Designing an antibody against a DUF1330 protein

A helical surface that mixes hydrophobic and charged side chains poses two problems at once: a binder has to cover the greasy parts closely while leaving the polar groups with partners or access to water. The target here, a DUF1330 domain-containing protein from Campylobacterales, presented such a surface to an antibody Fv. All structures and binding outcomes below were predicted by computer, and none was measured.

Target sequence: MEKYTVVIEGTFNDNKMQSEEFAQYSKRSNANGEAHGGIVKNKFMIEGNLTQSNTPHFVILIEFPSKDAAKKAFSSEEYLSIIYLRDIIFKDVKILLPK

Starting antibody: VH: EVKLVESGGGLVQPGGSLKLSCAASGITVSSNYMSWVRQTPEKRLEWVAYIVPDSDITYYPDTVKGRFTISRDNAKNSLYLQMSSLRSEDTAMYYCARRLYPTKYNYGIDVWGAGTTVTVSS VL: DIQMTQSPSSLSASLGGKVTITCKASQDISNVLAWYQHKPGKGPRLLIQYANKLQPDIPSRFTGSGSGRDYSFSISNLEPEDIAIYYCLQRFNGLTFGGGTQLEIK

Computed backbone of the complex, before any changes:
């Protein structure tokens, strides 16, 4: 019964934020997340970094009904089918599982 | 050299059960997306199960859900398919296979065994 | 689920000739289509991914083309070892094989 938040951060490849690939990835990944009970709690477009180290373009917090639901959301056939789009649109992406 | 060797096929009556095994070498079963894919007598290919690396998370199509169970034994580096409530339409050649983690360069099922035959007949 | 219609179901051709096999998807699959070769007693062998990207060690006489819903696979300069069943596979949404094409060489 304990809800579980996944932290996603990433950086776009050049000119991919307005791309068809990103539009398709967003649509399909959102539908898949919802099917597993995921709710986007926060979405941050990152303006800067006060330490001048590596800066992601975005950070997204997604809350799931459980850690198991979150793991299933990112290993389902529906999600696996769109990973090729994820690899095209993002230079870097991390889907982080907090303790 | 990557090698997958299936065993455990045979003749079984409708409603019966059978457990297939797949011995792997050259790849680590626990760290890969492993799958069972079958080829029907009509030569159609269809997947029937896969298991997620380093977890107990498993997936099945509706045609076999509730009847088939994929599992692995990390110590033996082996994959299994427990089949129950078998039907005549489950008659097929069953292949152990690895699904590549998708990238923009690769996404297919790249390593297959030679298969083991299951016949469900009265 | 995406349906894949592969044709023909069988064909026969001469050594040194050329054959073409087609797959039609029930919807646009954005080139996320692979081609496999399956010989008796062996597991399927991956030949082409993303409609036209030849795998390492696969001869260039194997080619793929197409877009949208319509895809083609061709073998030129047919050799005896090309006797096999050929399958397309989509992984744009889910995972669906075509019905297969048996190639014979006369």
């Amino acid at each position: 019964m304990e809800k579980y938040t996944v932290v996603i951060e990433g950086t776009f490849n050049d000119n991919k934020m307005q791309s068809e690939e990103f539009a398709q990835y967003s649509k399909r990944s959102n539908a898949n997340g919802e099917a597993h009970g995921g709710i986007v709690k926060n979405k941050f477009m990152i303006e800067g970094n006060l330490t001048q180290s590596n800066t992601p373009h975005f950070v997204i917090l997604i809350e799931f009904p459980s850690k198991d639901a979150a793991k299933k959301a990112f290993s389902s056939e529906e999600y696996l089918s769109i990973i090729y789009l994820r690899d095209i649109i993002f230079k870097d992406v991390k889907i982080l599982l907090p303790k | 050299e990557v090698k997958l060797v299936e065993s455990g096929g045979g003749l079984v009556q409708p409603g019966g059960s059978l457990k297939l095994s797949c011995a792997a070498s050259g790849i680590t079963v626990s760290s890969n997306y492993m799958s069972w894919v079958r080829q029907t007598p009509e030569k159609r290919l269809e997947w029937v199960a896969y298991i997620v690396p380093d977890s107990d998370i498993t997936y099945y199509p509706d045609t076999v859900k509730g009847r088939f169970t994929i599992s692995r034994d990390n110590a033996k580096n082996s994959l299994y398919l427990q089949m129950s409530s078998l039907r005549s339409e489950d008659t097929a050649m069953y292949y152990c296979a690895r699904r590549l983690y998708p990238t923009k360069y690769n996404y297919g099922i790249d390593v297959w065994g030679a298969g083991t035959t299951v016949t469900v007949s009265s | 689920d995406i349906q894949m219609t592969q044709s023909p179901s069988s064909l026969s051709a001469s050594l040194g000739g050329k054959v073409t096999i087609t797959c039609k998807a029930s919807q646009d699959i954005s080139n996320v289509l692979a081609w496999y070769q399956h010989k008796p007693g062996k597991g399927p062998r991956l030949l082409i991914q993303y409609a036209n990207k030849l795998q390492p060690d696969i001869p260039s006489r194997f080619t793929g083309s197409g877009s949208g819903r319509d895809y083609s696979f061709s073998i030129s300069n047919l050799e005896p070892e090309d006797i096999a069943i050929y399958y397309c596979l989509q992984r744009f949404n889910g995972l669906t094989f075509g019905g297969g094409t048996q190639l014979e060489i006369k």

HC and LC denote the antibody's heavy and light chains, each numbered sequentially, and residues without a chain label belong to the target. The site ran mainly from K71 to I88, with R28 contributed by another helix. Each candidate was built on the best design so far, called the reference, and compared with it.

The first candidate combined HC T103S in CDR-H3 with LC Y50R in CDR-L2. The threonine had grazed D87, and the tyrosine had rested against Y84. When these swaps were made, predicted binding went up, and the candidate became the reference. HC S103 brushed Y84 and D87, while LC R50 had no persistent partner. These contacts did not explain the gain, and neither swap could be credited alone.

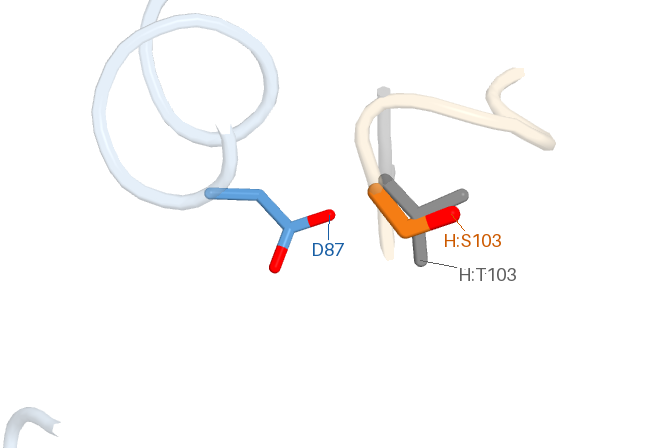
HC T103S is shown near D87, with the old side chain gray, the new one orange and target residues blue, as in all the close-ups. Dashes in these pictures mark polar contacts in a single prediction; the text follows the consensus of the predictions, so the two can differ.

Next came LC R50Y with LC R91L in CDR-L3. LC R50 had been free of steady contacts, and LC R91, salt-bridged to E77 at the start, now only skimmed E77, L80 and S81. The predicted consequence was weaker binding, so both were dropped. The restored tyrosine did not regain Y84, the leucine just reached S81, and HC K104 stopped packing on D87. The pair apparently gave up contact without adding any.

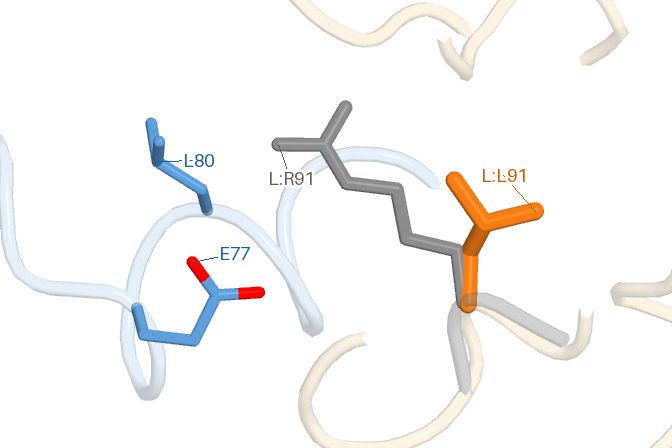
LC R91L is shown with E77 and L80.

HC V52T altered a CDR-H2 valine that lay against S75. In the modelled complex, this variant bound less favorably than the reference and was discarded. The threonine hardly touched S75. Although similar in shape, it replaced a methyl with a hydroxyl, which probably cost packing without earning a hydrogen bond.

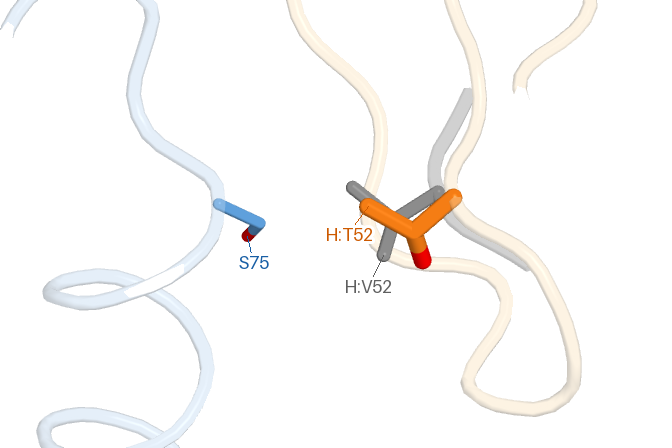
HC V52T is shown beside S75.

HC P102Y was then paired with LC L95N. The CDR-H3 proline had sat on L80 and I83, and the CDR-L3 leucine had lightly touched E77. With these swaps, predicted binding fell sharply, and neither was kept. No reliable bound arrangement emerged, so new contacts could not be assigned. A tyrosine may have been too bulky for the proline's place, though the asparagine could also have contributed.

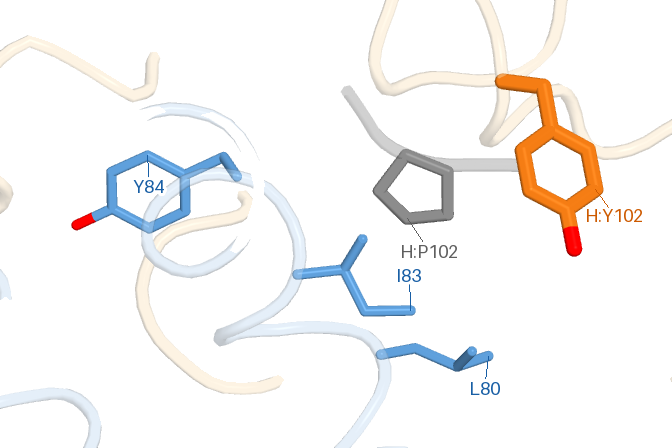
HC P102Y is overlaid on the earlier design's pose, with L80, I83 and Y84.

HC Y50R replaced a CDR-H2 tyrosine that hydrogen-bonded to the backbone of S75 and E77 and packed against L80. Its computed effect was to weaken binding, and the tyrosine stayed. The arginine kept the S75 bond and formed a salt bridge with E77, while LC R91 gained a backbone hydrogen bond to S81. However, the L80 packing and the E77 backbone bond were gone. An exposed ion pair, competing with water, probably could not repay those losses.

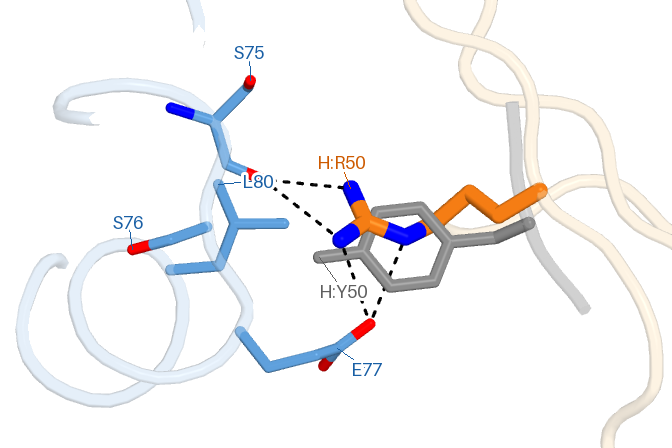
HC Y50R is shown with S75, S76, E77 and L80.

The following candidate carried LC K53R and LC R91F. The CDR-L2 lysine had no lasting contact, and the arginine had only glancing ones with E77, L80 and S81. In the model, this variant bound more favorably and became the reference. LC R53 remained unengaged, but LC F91 packed on L80, and LC R50 settled against Y84. A ring covering an exposed leucine was a plausible source of the gain, although the two swaps were not separated.

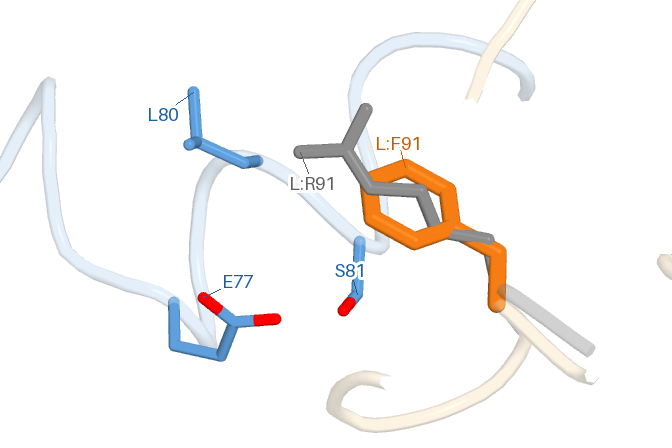
LC R91F is shown with E77, L80 and S81.

LC F91T and LC F92Y changed neighboring CDR-L3 rings, the first packed on L80 and the second hydrogen-bonded through its backbone to R28. When both were made, predicted binding went down, and the reference stood. LC Y92 kept that bond and added packing on R28 and Y84, but LC T91 merely brushed S81. Losing the cover over L80 may have outweighed the additions.

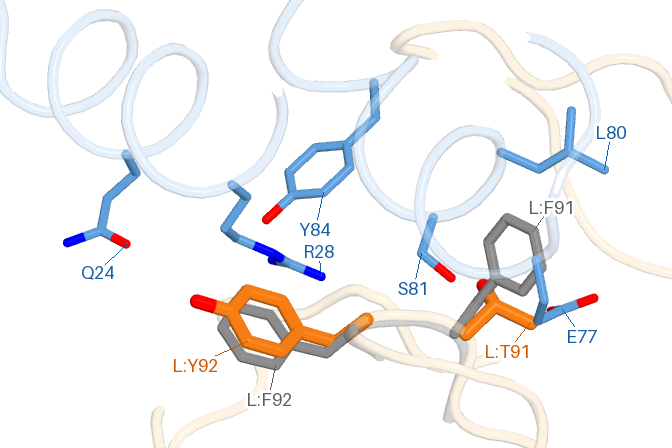
LC F91T and LC F92Y are shown with Q24, R28, E77, L80, S81 and Y84.

HC Y101Q came together with LC L95K. The CDR-H3 tyrosine had leaned on I83 and hydrogen-bonded to R86, while the leucine had grazed E77. The predicted result was much weaker binding, and both were rejected. The model found no trustworthy pose. Glutamine can hydrogen-bond but lacks a broad ring to lay on I83, which may have mattered, though the lysine's share was unknown.

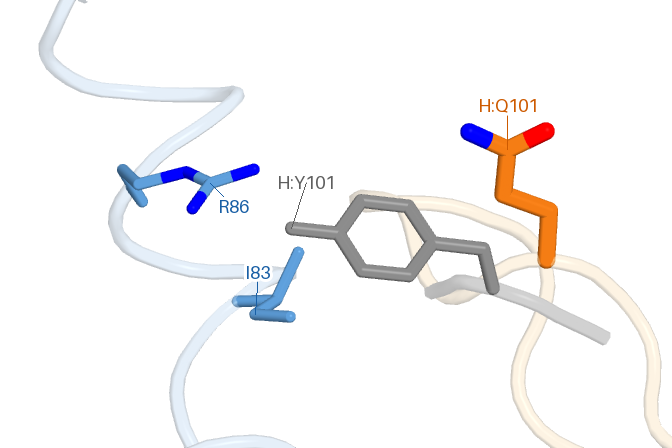
HC Y101Q is shown with I83 and R86.

LC F91I changed only the ring that rested on L80. In the computed complex, this variant bound far less favorably than the reference and was set aside. The isoleucine made a backbone hydrogen bond to S81 but no longer packed on L80. Elsewhere, HC Y107 met Y84 and LC F92 met R28. Hydrophobicity alone thus seemed insufficient here, and the reach and flat shape of phenylalanine probably counted.

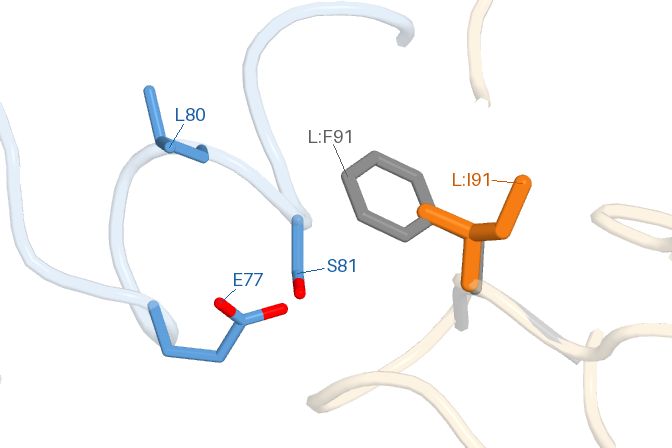
LC F91I is shown with E77, L80 and S81.

LC F92Q replaced the adjacent phenylalanine, whose steady contact was its backbone bond to R28. With this swap, predicted binding dropped steeply, so the phenylalanine remained. The glutamine preserved that bond and both hydrogen-bonded to and packed against Y84. The contacts therefore did not account for the loss. Perhaps the ring had supported the loop's shape.

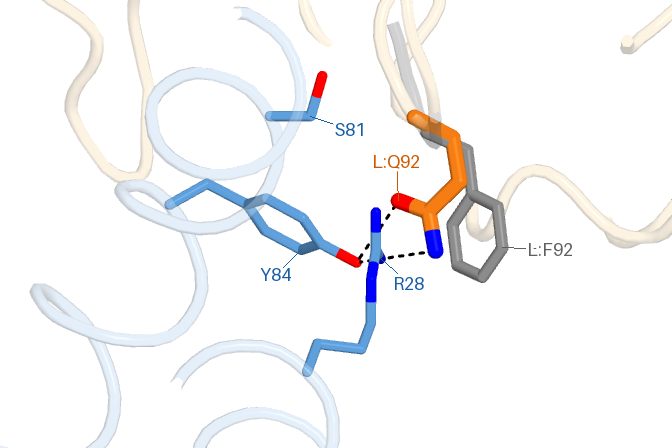
LC F92Q is shown with R28, S81 and Y84.

HC Y107F removed the hydroxyl from a CDR-H3 tyrosine that had no steady target contact in the reference. The computed consequence was better binding, and this candidate became the reference. The phenylalanine did not engage the target either, so any benefit was presumably indirect. In this design LC F91 packed on S81 as well as L80, and the LC L95 backbone hydrogen-bonded to E77.

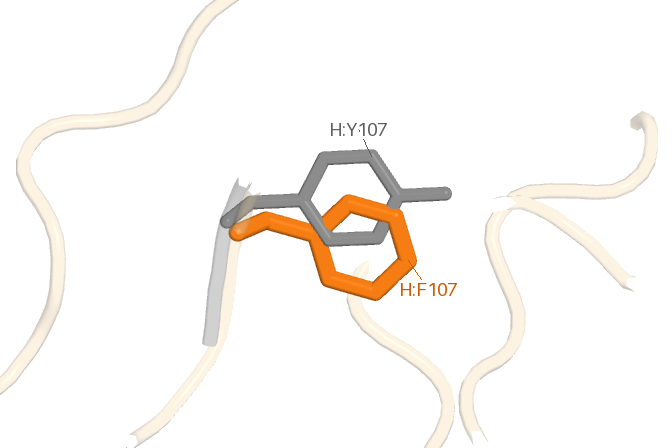
HC Y107F is shown, with no target residue close enough to be drawn.

HC S103G was combined with LC F91Y. The serine had skimmed Y84 and D87, and the phenylalanine had covered L80 and S81. In the model, this variant bound much less favorably, and neither swap was retained. The glycine brushed I83, Y84 and D87. The tyrosine kept L80 and hydrogen-bonded to E77, but the S81 packing and the bond from LC L95 to E77 disappeared. The hydroxyl may have displaced an existing interaction, and glycine may have loosened CDR-H3.

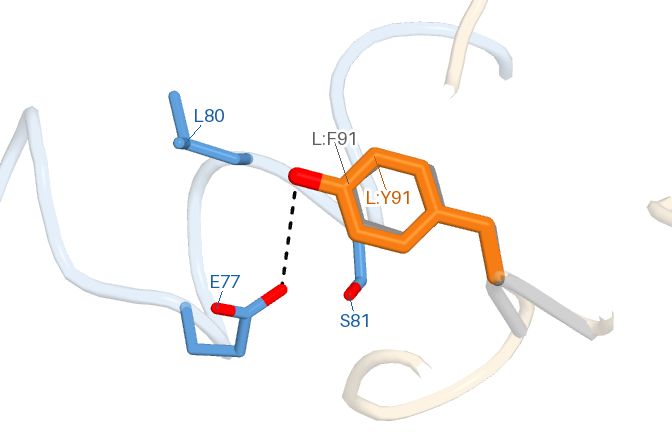
LC F91Y is shown with E77, L80 and S81.

HC K104S shortened a CDR-H3 lysine that packed along D87 and I88 and bonded to D87 through its backbone. When it was made, predicted binding declined, and the lysine was kept. The serine preserved the D87 contacts and added a hydrogen bond there, but could not reach I88. Lysine's long hydrocarbon stem, or its charge near an aspartate, was probably worth more.

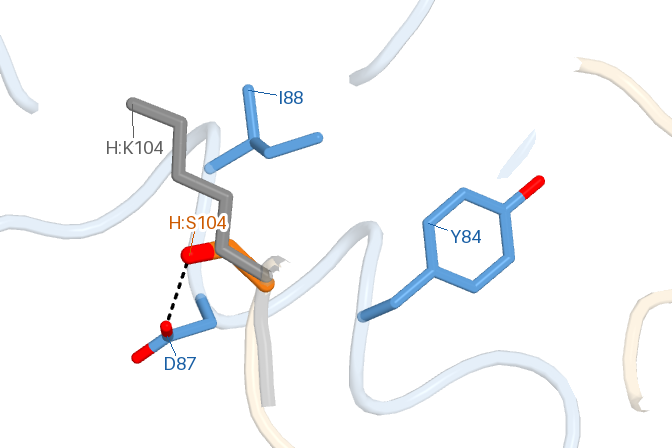
HC K104S is shown with Y84, D87 and I88.

HC P102W changed only the proline seated on L80 and I83. Its predicted effect was a large loss of binding, and it was not adopted. As with tyrosine at this position, no dependable pose was found. A large ring probably did not fit, or the loop needed proline's backbone constraint.

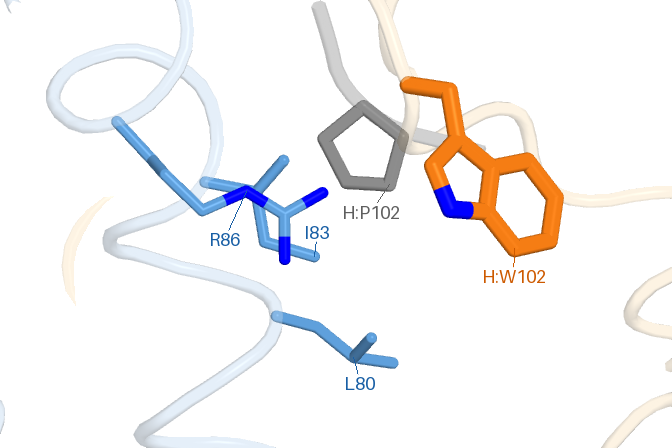
HC P102W is overlaid on the earlier design's pose, with L80, I83 and R86.

HC K104R was tried with LC F91Y, replacing the lysine on D87 and I88 and the phenylalanine on L80 and S81. In the modelled complex, this variant bound less favorably, leaving the reference unchanged. The arginine kept I88 and the backbone bond, and added a bond to the D87 backbone, but lost its packing on D87. The tyrosine again touched L80 and bonded to E77, while the backbone bonds from LC G94 to S81 and LC L95 to E77 vanished. The recurring loss at LC L95 cast suspicion on the tyrosine without clearing the arginine.

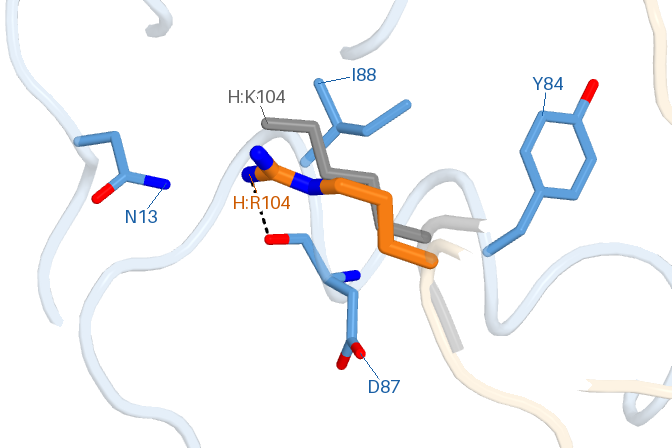
HC K104R is shown with N13, Y84, D87 and I88.

HC Y33M in CDR-H1 was joined with LC F91G. Both original rings had pressed on L80, and the LC ring also on S81. With these swaps, predicted binding went down, and both were discarded. Methionine still packed on L80, whereas glycine scarcely touched S81. HC W47 and HC Y50 gained packing on E77, but LC L95 lost its bond there. Removing the LC ring was a likely cost, although it was unclear why the loss was smaller than with isoleucine.

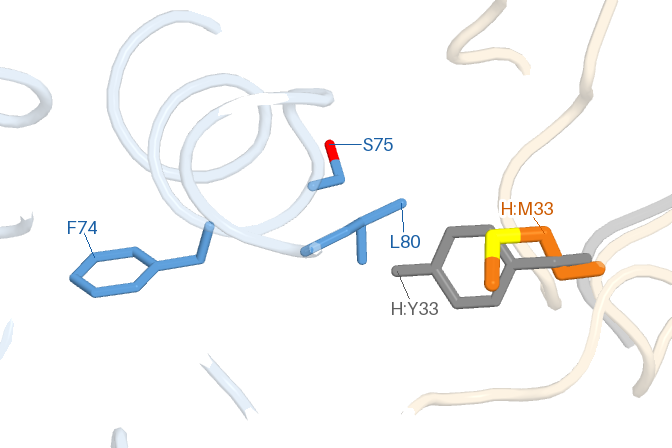
HC Y33M is shown with F74, S75 and L80.

The best design overall was the reference established by HC Y107F, which also carried HC T103S and LC Y50R, K53R and R91F. It was predicted to bind far better than the starting antibody, with moderate confidence in the modelled interface.

Final antibody: VH: EVKLVESGGGLVQPGGSLKLSCAASGITVSSNYMSWVRQTPEKRLEWVAYIVPDSDITYYPDTVKGRFTISRDNAKNSLYLQMSSLRSEDTAMYYCARRLYPSKYNFGIDVWGAGTTVTVSS VL: DIQMTQSPSSLSASLGGKVTITCKASQDISNVLAWYQHKPGKGPRLLIQRANRLQPDIPSRFTGSGSGRDYSFSISNLEPEDIAIYYCLQFFNGLTFGGGTQLEIK

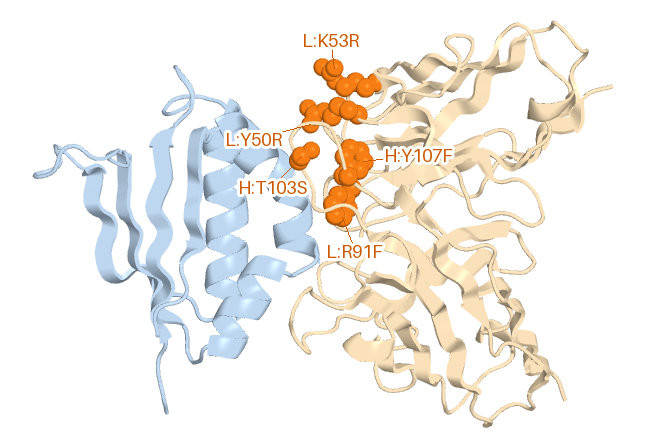
The final complex is shown with the target pale blue, the antibody pale orange and the side chains that differ from the start as orange spheres.

Taken together, the predictions favored close nonpolar cover of L80 and I83. L80 was surrounded by HC Y33, HC Y50, HC P102 and LC F91, while I83 met HC P102 and HC Y101, whose hydroxyl could also serve R86. The preferred side chains were a compact proline at HC 102, a ring able to hydrogen-bond at HC 50, valine at HC 52 against S75, and a long lysine at HC 104 reaching I88. Phenylalanine was favored at LC 91, LC 92 and HC 107, the last two for reasons the contacts left open. HC I57 on K71 and K72, HC Y59 along K72, S75 and S76, the HC R99 salt bridge to E77, and LC V32 on Y84 completed the interface but were never varied.

The predictions argued against large rings at HC 102, and against trading packing for an extra hydrogen bond or salt bridge. They favored keeping the snug fit around L80, along with the CDR-L3 backbone bonds to R28, E77 and S81.